Mutants of a minibinder against a bacterial AraC/XylS-type protein

The target is a bacterial HTH araC/xylS-type domain-containing protein.

Target sequence: MKPQIICPDTSIALFVKAILVFESQTNDCVNLPFYADGYPGLLFQRCYGDFTIKPHDKKMSKIFLYGQTIKPISIDVKGPFQIIVFQFYPFVLRTFWGISPESINDDCYDLNTPSNTTFHQLTGTLSSFSTTENSIQLLTQSLLSFFDSKKNKLDFSIQRAILEIIESQGQIIIKEIAKREALNIRTFERRFLKETGISAKQFAKMVQFQAAFKQLNSKDFRKITEIVYENGFADQSHFIRVFKTFTGTTPASFNKK

Starting binder sequence: QEERLALRVFKNQLEEFPSDEEQNRIFEEFSKYLRENFVSDDLEEIIEEARELLEEAQRKRRQ

This is the structural model for those sequences.
């Protein structure tokens, strides 16, 4: 199942990279694979029965934060369901929730608790809406209010670095980014890890992979070698190894699905 | 400084959402948001840069 991808409102676009929507009106049980992408996020779900993350069999609430996915995970859900994901830039969890990003990699933080008043109250309101559009608008408004209260904690050098890595599709020399920010490489790497929970080099590799994955998934190529070289991989064997690391499968097996 | 980061995000959104209709909407929302939320000497220059990026993206797609 492919998500619907929605452009976030400009008011939150500095913090939210994309909005993903998964929906089904059938009663079937579905396994939704989520491949490593380097972006944390917020997930809201309305589903029948339990919402379970594999392979750890963790049951999740109606609304939660998740850290960067470094290894492949999947979600077991029974329809009818609505899943709305706000994909965050990597600095967002530390900046706005004070969560140490490395402590939450491949993990989740429940927002449906009384201590998270804004989001706890929101789950009640969202339960009465039937449309995806209205749910996105409410989630956007709640996120905007929350972000406005916390903006002063931003590390602009790391924000610029993240955008530069994305703009280059991961094909950039980290040392050159540090130089443009007037930082020595050691200071830059320390601050990048602190704000994001992963190294700049690892983030660049994930961005590079995701550019190739998007091209493969959209069928925007004539042959695999085009994807390999257009996205800066040394050869097809190297691409296949990286692809398997981030997806758990090969490009050929993925294409047959 | 935040305005300049917003411009970079706008440019990335044009690549993520490559249809004329969607890109025009993104630009209108970007322009409105900047005017309502920032006071900066170069604000109108930033919005004009965004318009130039929009026109270039749409021109390249037609070629």
């Amino acid at each position: 199942m492919k998500p619907q991808i929605i452009c976030p409102d400009t008011s939150i676009a500095l913090f939210v990279k994309a909005i993903l929507v998964f929906e089904s009106q059938t009663n079937d049980c579905v396994n939704l694979p989520f491949y490593a992408d380097g972006y944390p996020g917020l997930l809201f779900q309305r589903c029948y029965g339990d919402f379970t993350i594999k392979p750890h069999d963790k049951k999740m609430s109606k609304i939660f934060l998740y850290g960067q996915t470094i290894k492949p995970i999947s979600i077991d859900v029974k329809g009818p369901f609505q899943i709305i994901v706000f994909q965050f830039y990597p600095f967002v969890l530390r900046t706005f929730w004070g969560i140490s990003p490395e402590s939450i990699n491949d993990d989740c933080y429940d927002l449906n608790t009384p201590s998270n008043t804004t989001f706890h109250q929101l789950t009640g309101t969202l339960s009465s809406f039937s449309t995806t559009e209205n749910s996105i608008q409410l989630l956007t408004q709640s996120l905007l209010s929350f972000f406005d209260s916390k903006k002063n904690k931003l590390d602009f050098s790391i924000q610029r670095a993240i955008l530069e890595i994305i703009e280059s599709q991961g094909q950039i020399i980290i040392k050159e980014i540090a130089k443009r920010e007037a930082l020595n490489i050691r200071t830059f790497e320390r601050r990048f890890l602190k704000e994001t929970g992963i190294s700049a080099k690892q983030f660049a590799k994930m961005v590079q992979f995701q550019a190739a994955f998007k091209q493969l998934n959209s069928k925007d190529f004539r042959k695999i070698t085009e994807i390999v070289y257009e996205n800066g991989f040394a050869d097809q064997s190297h691409f296949i190894r990286v692809f398997k690391t981030f997806t758990g499968t090969t490009p050929a097996s993925f294409n047959k699905k | 400084q935040e305005e300049r980061l917003a411009l970079r995000v706008f440019k990335n959104q044009l690549e993520e959402f490559p249809s004329d209709e969607e890109q025009n909407r993104i630009f209108e929302e970007f322009s409105k948001y900047l005017r309502e939320n920032f006071v900066s000497d170069d604000l109108e220059e930033i919005i004009e840069e965004a318009r130039e990026l929009l026109e270039e993206a749409q021109r390249k797609r037609r070629q």

Every structure and binding outcome here comes from computed predictions, not measurements.

Binder Glu15, in helix 1, only grazes target Lys214. Is it true that Glu15→Lys would impair recognition of the target? No, predicted recognition improves, and this mutant becomes the running best. Lys15 makes no lasting contact, and binder Glu16 loses its salt bridge to target Lys17, so the contacts do not explain the gain.

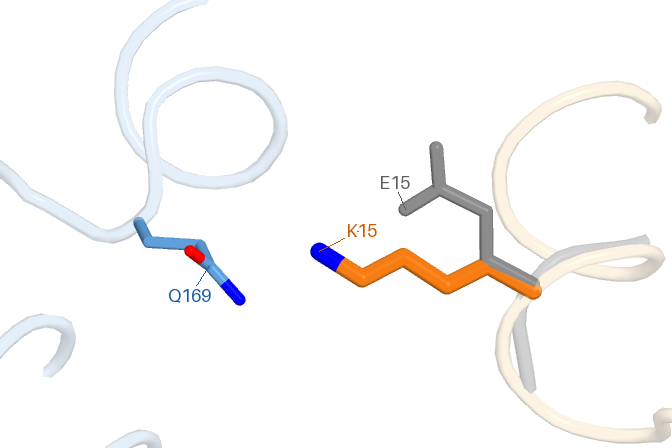
Glu15→Lys near target Gln169, with the old side chain in gray, the new one in orange and the target in blue. Throughout, dashed lines are the polar contacts of just the one model drawn; the text counts only contacts that most of the models share.

Suppose Arg59→Lys is introduced in binder helix 3, where the arginine has no stable contact with the target. What happens to predicted binding? It hardly changes, and Arg59 stays. The lysine keeps the positive charge and likewise finds no partner on the target.

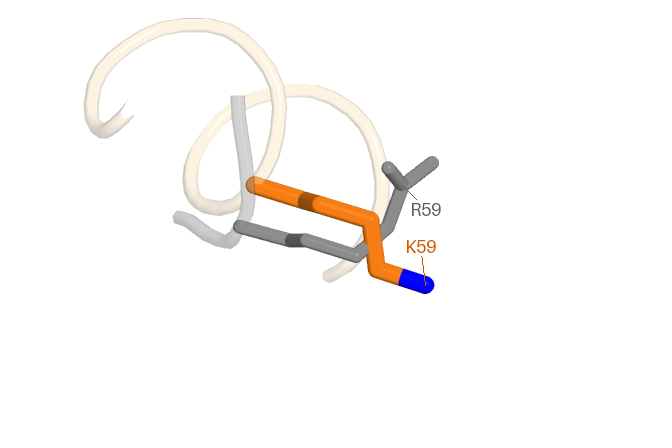
Arg59→Lys, with no target residue close enough to be drawn.

Binder Leu5, in helix 1, rests against target Phe156, Gln159 and Arg160. Is binding better after Leu5→Trp, or not? It is predicted to be far worse, so Leu5 stays. The tryptophan keeps target Gln159 but trades the other partners for Leu14, Phe91 and Leu163, while binder Glu16 regains its salt bridge to target Lys17. The large, rigid ring may not fit where leucine sits, disturbing how the helix lies.

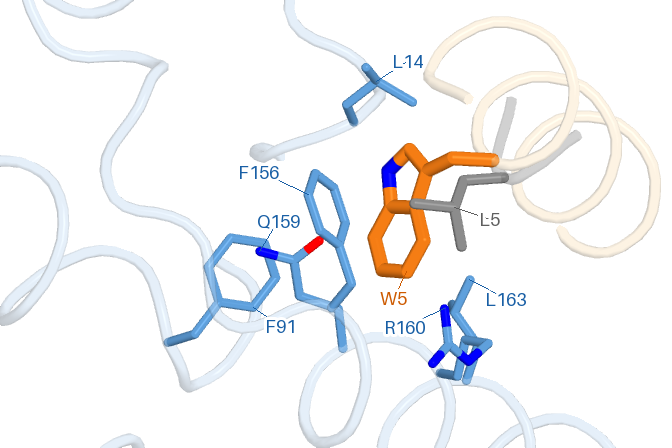
Leu5→Trp among target Leu14, Phe91, Phe156, Gln159, Arg160 and Leu163.

In helix 2, binder Glu29 sits close to target Asp9. Would Glu29→Gln impair recognition? It would not: modelled recognition improves, and Gln29 joins Lys15 in the running best. The glutamine lightly brushes target Pro8, Asp9 and Thr10, and binder Val9 loses its packing against target Leu14. The gain probably comes from relieving repulsion between two acidic side chains, since the amide has a similar shape but no charge.

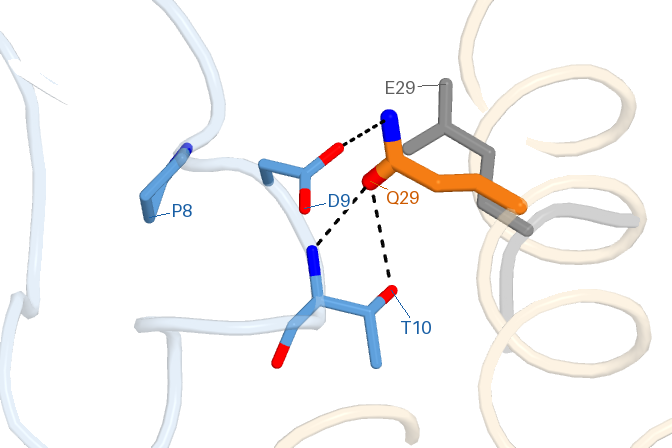
Glu29→Gln beside target Pro8, Asp9 and Thr10.

Binder Ala6, in helix 1, only just reaches target Leu14. If Ala6→Leu is introduced, what happens to binding? It is predicted to improve, and the mutation is carried forward. Leu6 settles against target Leu14, although binder Leu5 loses its contact with target Phe156. A side chain larger than alanine's methyl group may fill the space beside this nonpolar target residue better.

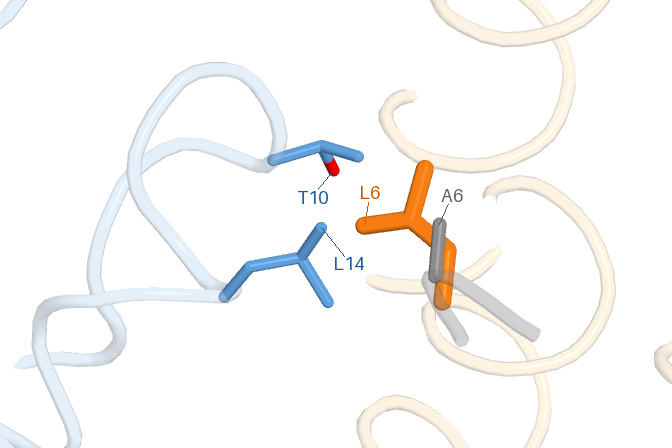
Ala6→Leu beside target Thr10 and Leu14.

Arg8, in binder helix 1, forms a salt bridge with target Glu167. Is predicted binding better after Arg8→Lys? No, it is about the same, and Arg8 stays. Lys8 lies against target Leu163 instead of making the bridge. Meanwhile binder Lys11 meets target Glu167, and binder Leu5 meets target Phe156 and Arg160, which may offset the loss.

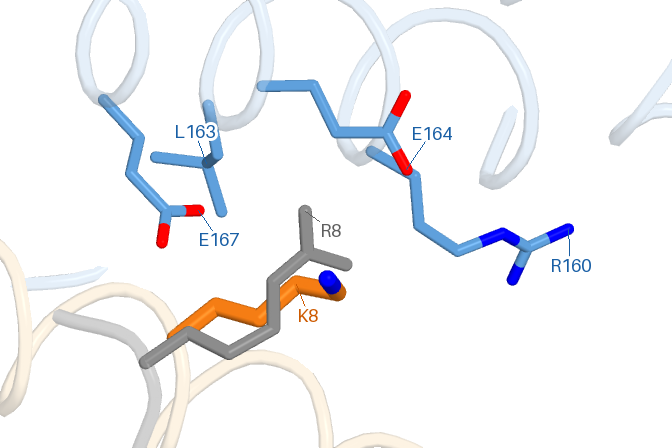
Arg8→Lys with target Arg160, Leu163, Glu164 and Glu167.

Binder Asn12, in helix 1, skims target Ile166 and Glu167. Asn12→Tyr would impair recognition: true? Not true; computed recognition holds steady, and the running best keeps Asn12. The tyrosine hydrogen-bonds to target Lys17 and leans on both that lysine and Ile166. These added contacts bring no clear benefit, perhaps because this site contributes little to the interface.

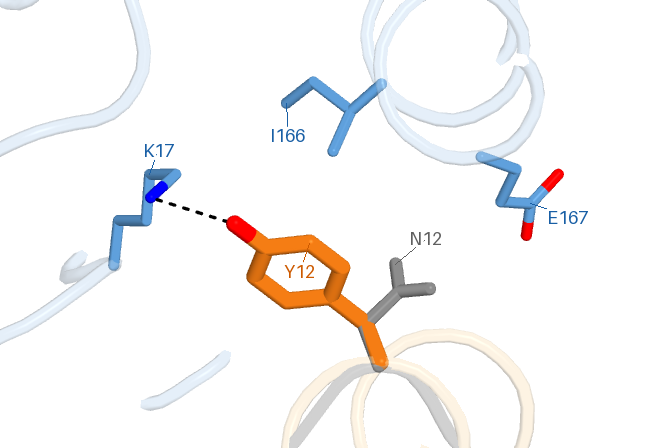
Asn12→Tyr with target Lys17, Ile166 and Glu167.

Tyr33, in binder helix 2, lies against target Thr10 and Ser11. Suppose Tyr33→Phe is made. How would binding respond? Little change is expected, and Tyr33 stays. Phenylalanine covers the same target residues, which suggests that the aromatic ring makes the contact and the hydroxyl is dispensable.

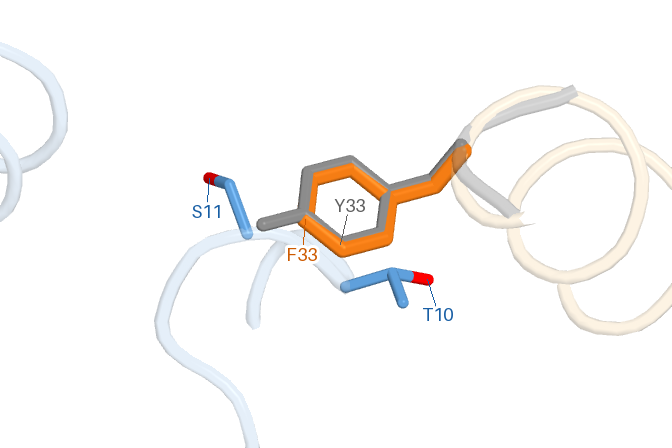
Tyr33→Phe beside target Thr10 and Ser11.

Binder Glu2, near the start of helix 1, rests on target Leu14. Is binding better after Glu2→Pro, or not? Not better; the prediction is essentially unchanged, so Glu2 remains. Proline makes only faint contact with target Leu14. It is often tolerated in a helix's first turn, where its backbone nitrogen need not donate a hydrogen bond, and that may apply here.

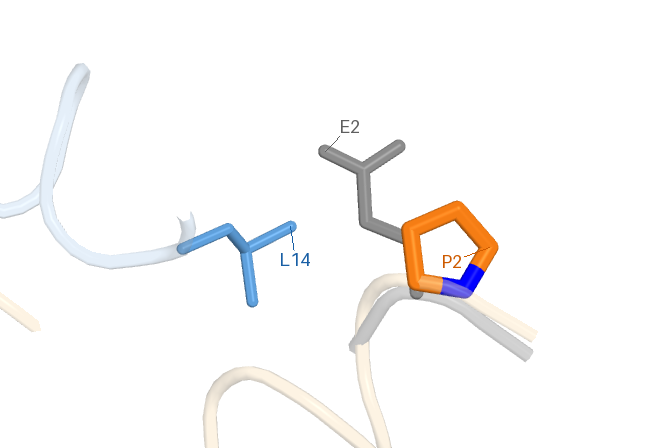
Glu2→Pro beside target Leu14.

Asn12→Leu replaces the binder's helix 1 asparagine, which lightly touches target Ile166 and Glu167. Is it true that this would impair recognition? No, predicted recognition stays level, and the mutation is set aside. Leucine sits more closely against both target residues. As with tyrosine, closer contact here seems to add little.

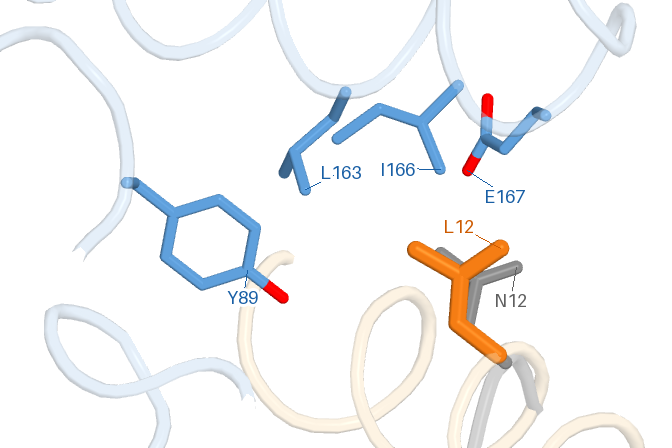
Asn12→Leu among target Tyr89, Leu163, Ile166 and Glu167.

In the running best, Leu6 of helix 1 presses against target Leu14. What would happen to binding with Leu6→Thr? The prediction shows little change, and Leu6 stays. Threonine only grazes target Thr10 and Leu14. Binder Gln29, which in the running best now hydrogen-bonds to target Asp9 and Thr10, loses its contacts with Asp9 and the Thr10 backbone, while the backbone of binder Phe30 gains a hydrogen bond to target Thr10. Close packing at position 6 thus appears optional, and a modest increase in size over alanine may suffice.

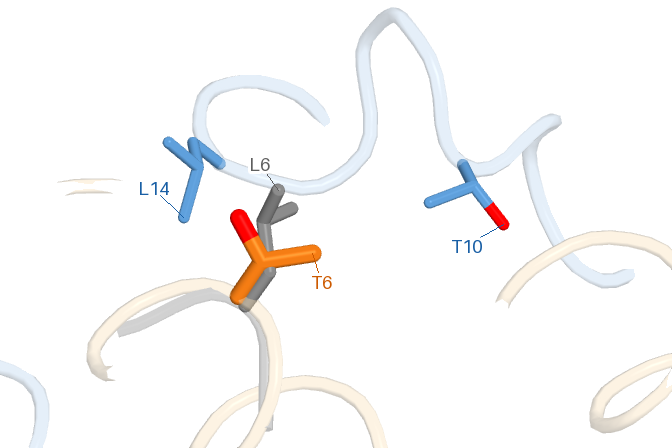
Leu6→Thr beside target Thr10 and Leu14.

Binder Gln29, in helix 2, lies against target Asp9 and hydrogen-bonds to it and to Thr10, including that threonine's backbone. Is binding better after Gln29→Ser? No, it is computed to be much the same, and Gln29 is retained. Serine keeps those hydrogen bonds without the packing, and the backbone of binder Phe30 adds one to target Thr10. A neutral, polar group seems to matter more here than side-chain length.

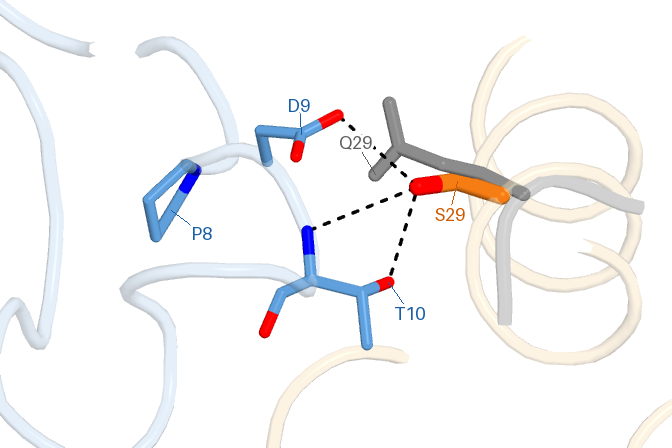
Gln29→Ser beside target Pro8, Asp9 and Thr10.

Glu16, in helix 1 of the running best, forms a salt bridge with target Lys214. Glu16→Leu would impair recognition: true or false? False; modelled recognition is steady, and Glu16 stays. Leucine gives up the bridge and rests against target Lys17, while binder Leu5 regains target Phe156. Either the new packing compensates or the bridge is worth little, as is common for ion pairs exposed to water.

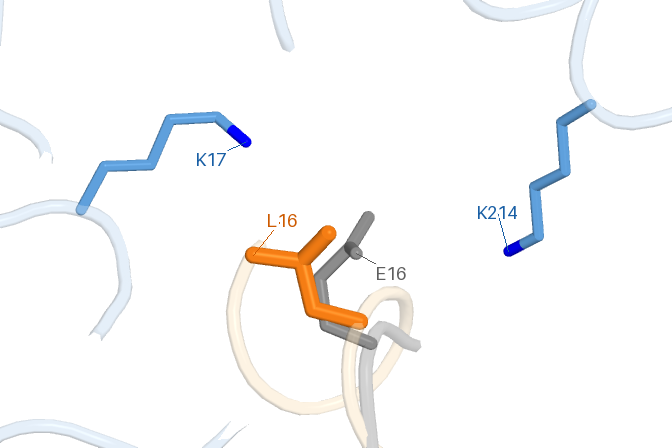
Glu16→Leu with target Lys17 and Lys214.

Binder Ile46, in helix 3, has no persistent contact with the target. Suppose Ile46→Val is introduced. What becomes of binding? It is expected to change very little, so Ile46 remains. Valine also stays off the interface, and the binder apparently tolerates the slightly smaller branched side chain.

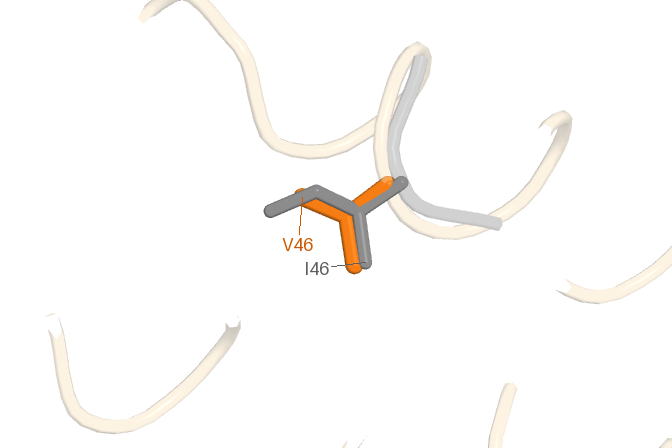
Ile46→Val, with no target residue near enough to appear.

In the running best, Leu5 of helix 1 only brushes target Leu14, Gln159, Arg160 and Leu163. Is predicted binding better after Leu5→Gln, or not? It is about the same, and Leu5 stays. Glutamine lies along target Arg160, binder Arg8 gains packing with target Glu164 and Glu167, and binder Lys11 also reaches that Glu167. The site seems to accept a polar side chain of roughly leucine's size.

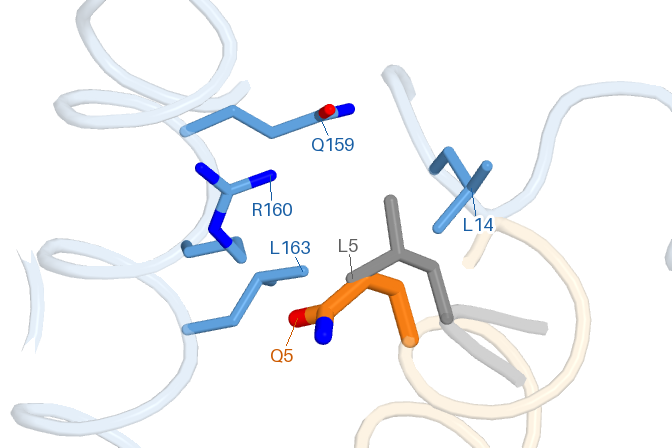
Leu5→Gln among target Leu14, Gln159, Arg160 and Leu163.

Suppose instead that Leu5→Ile replaces the same binder leucine, with its light contacts to target Leu14, Gln159, Arg160 and Leu163. What happens to binding? Hardly any change is predicted, and the running best stands. Isoleucine fits against target Leu14, Phe156 and Gln159. With leucine, glutamine and isoleucine comparable and tryptophan far worse, bulk looks like the main constraint at this position.

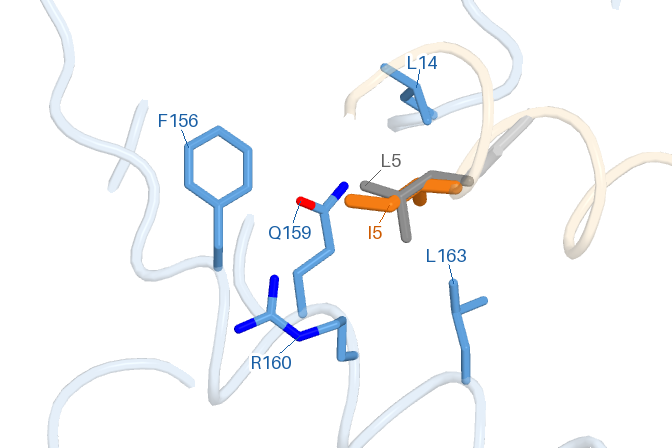
Leu5→Ile among target Leu14, Phe156, Gln159, Arg160 and Leu163.

The best design overall carries Ala6→Leu + Glu15→Lys + Glu29→Gln. It is predicted to bind far better than the starting design, and its interface is modelled with confidence.

Its sequence is: QEERLLLRVFKNQLKEFPSDEEQNRIFEQFSKYLRENFVSDDLEEIIEEARELLEEAQRKRRQ

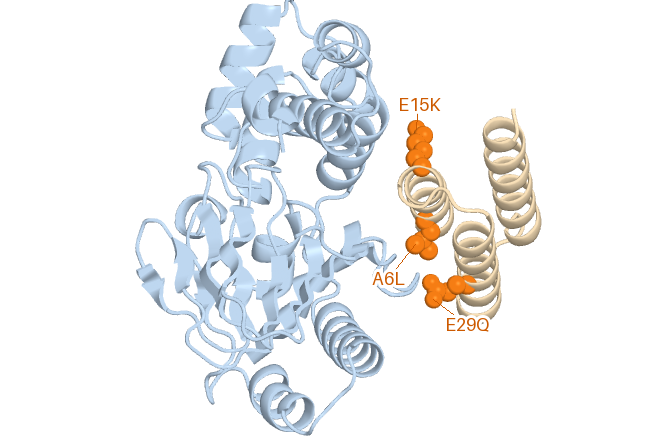
The whole final complex, with the target in pale blue, the binder in pale orange and the side chains that differ from the start as orange spheres.

The predictions favor a binder that meets this target with its first two helices and the loop between them. Binder Glu2 and Leu6 cover target Leu14, and binder Val9 sits against target Ala13 and Leu163. Binder Gln13, Phe17 and Ile26 gather around target Cys7, with the phenylalanine also reaching target Ile5 and Ile6. Binder positions 9, 13, 17 and 26 are never varied, so their importance is inferred from contacts alone.

At binder position 29, the predictions favor a neutral hydrogen-bonding residue, glutamine or serine, facing target Asp9 and Thr10. At position 6 they prefer leucine to alanine, with threonine about as good as leucine, and at position 15 they prefer lysine to glutamate for reasons the contacts do not reveal. Position 5 suits a medium-sized side chain, and position 33 takes either tyrosine or phenylalanine. The salt bridges from binder Arg8 and Glu16 can each be exchanged for other contacts, and extra contact at position 12 earns no clear gain. The choices to avoid, according to these models, are a negative charge beside target Asp9 and, above all, a ring as bulky as tryptophan at binder position 5.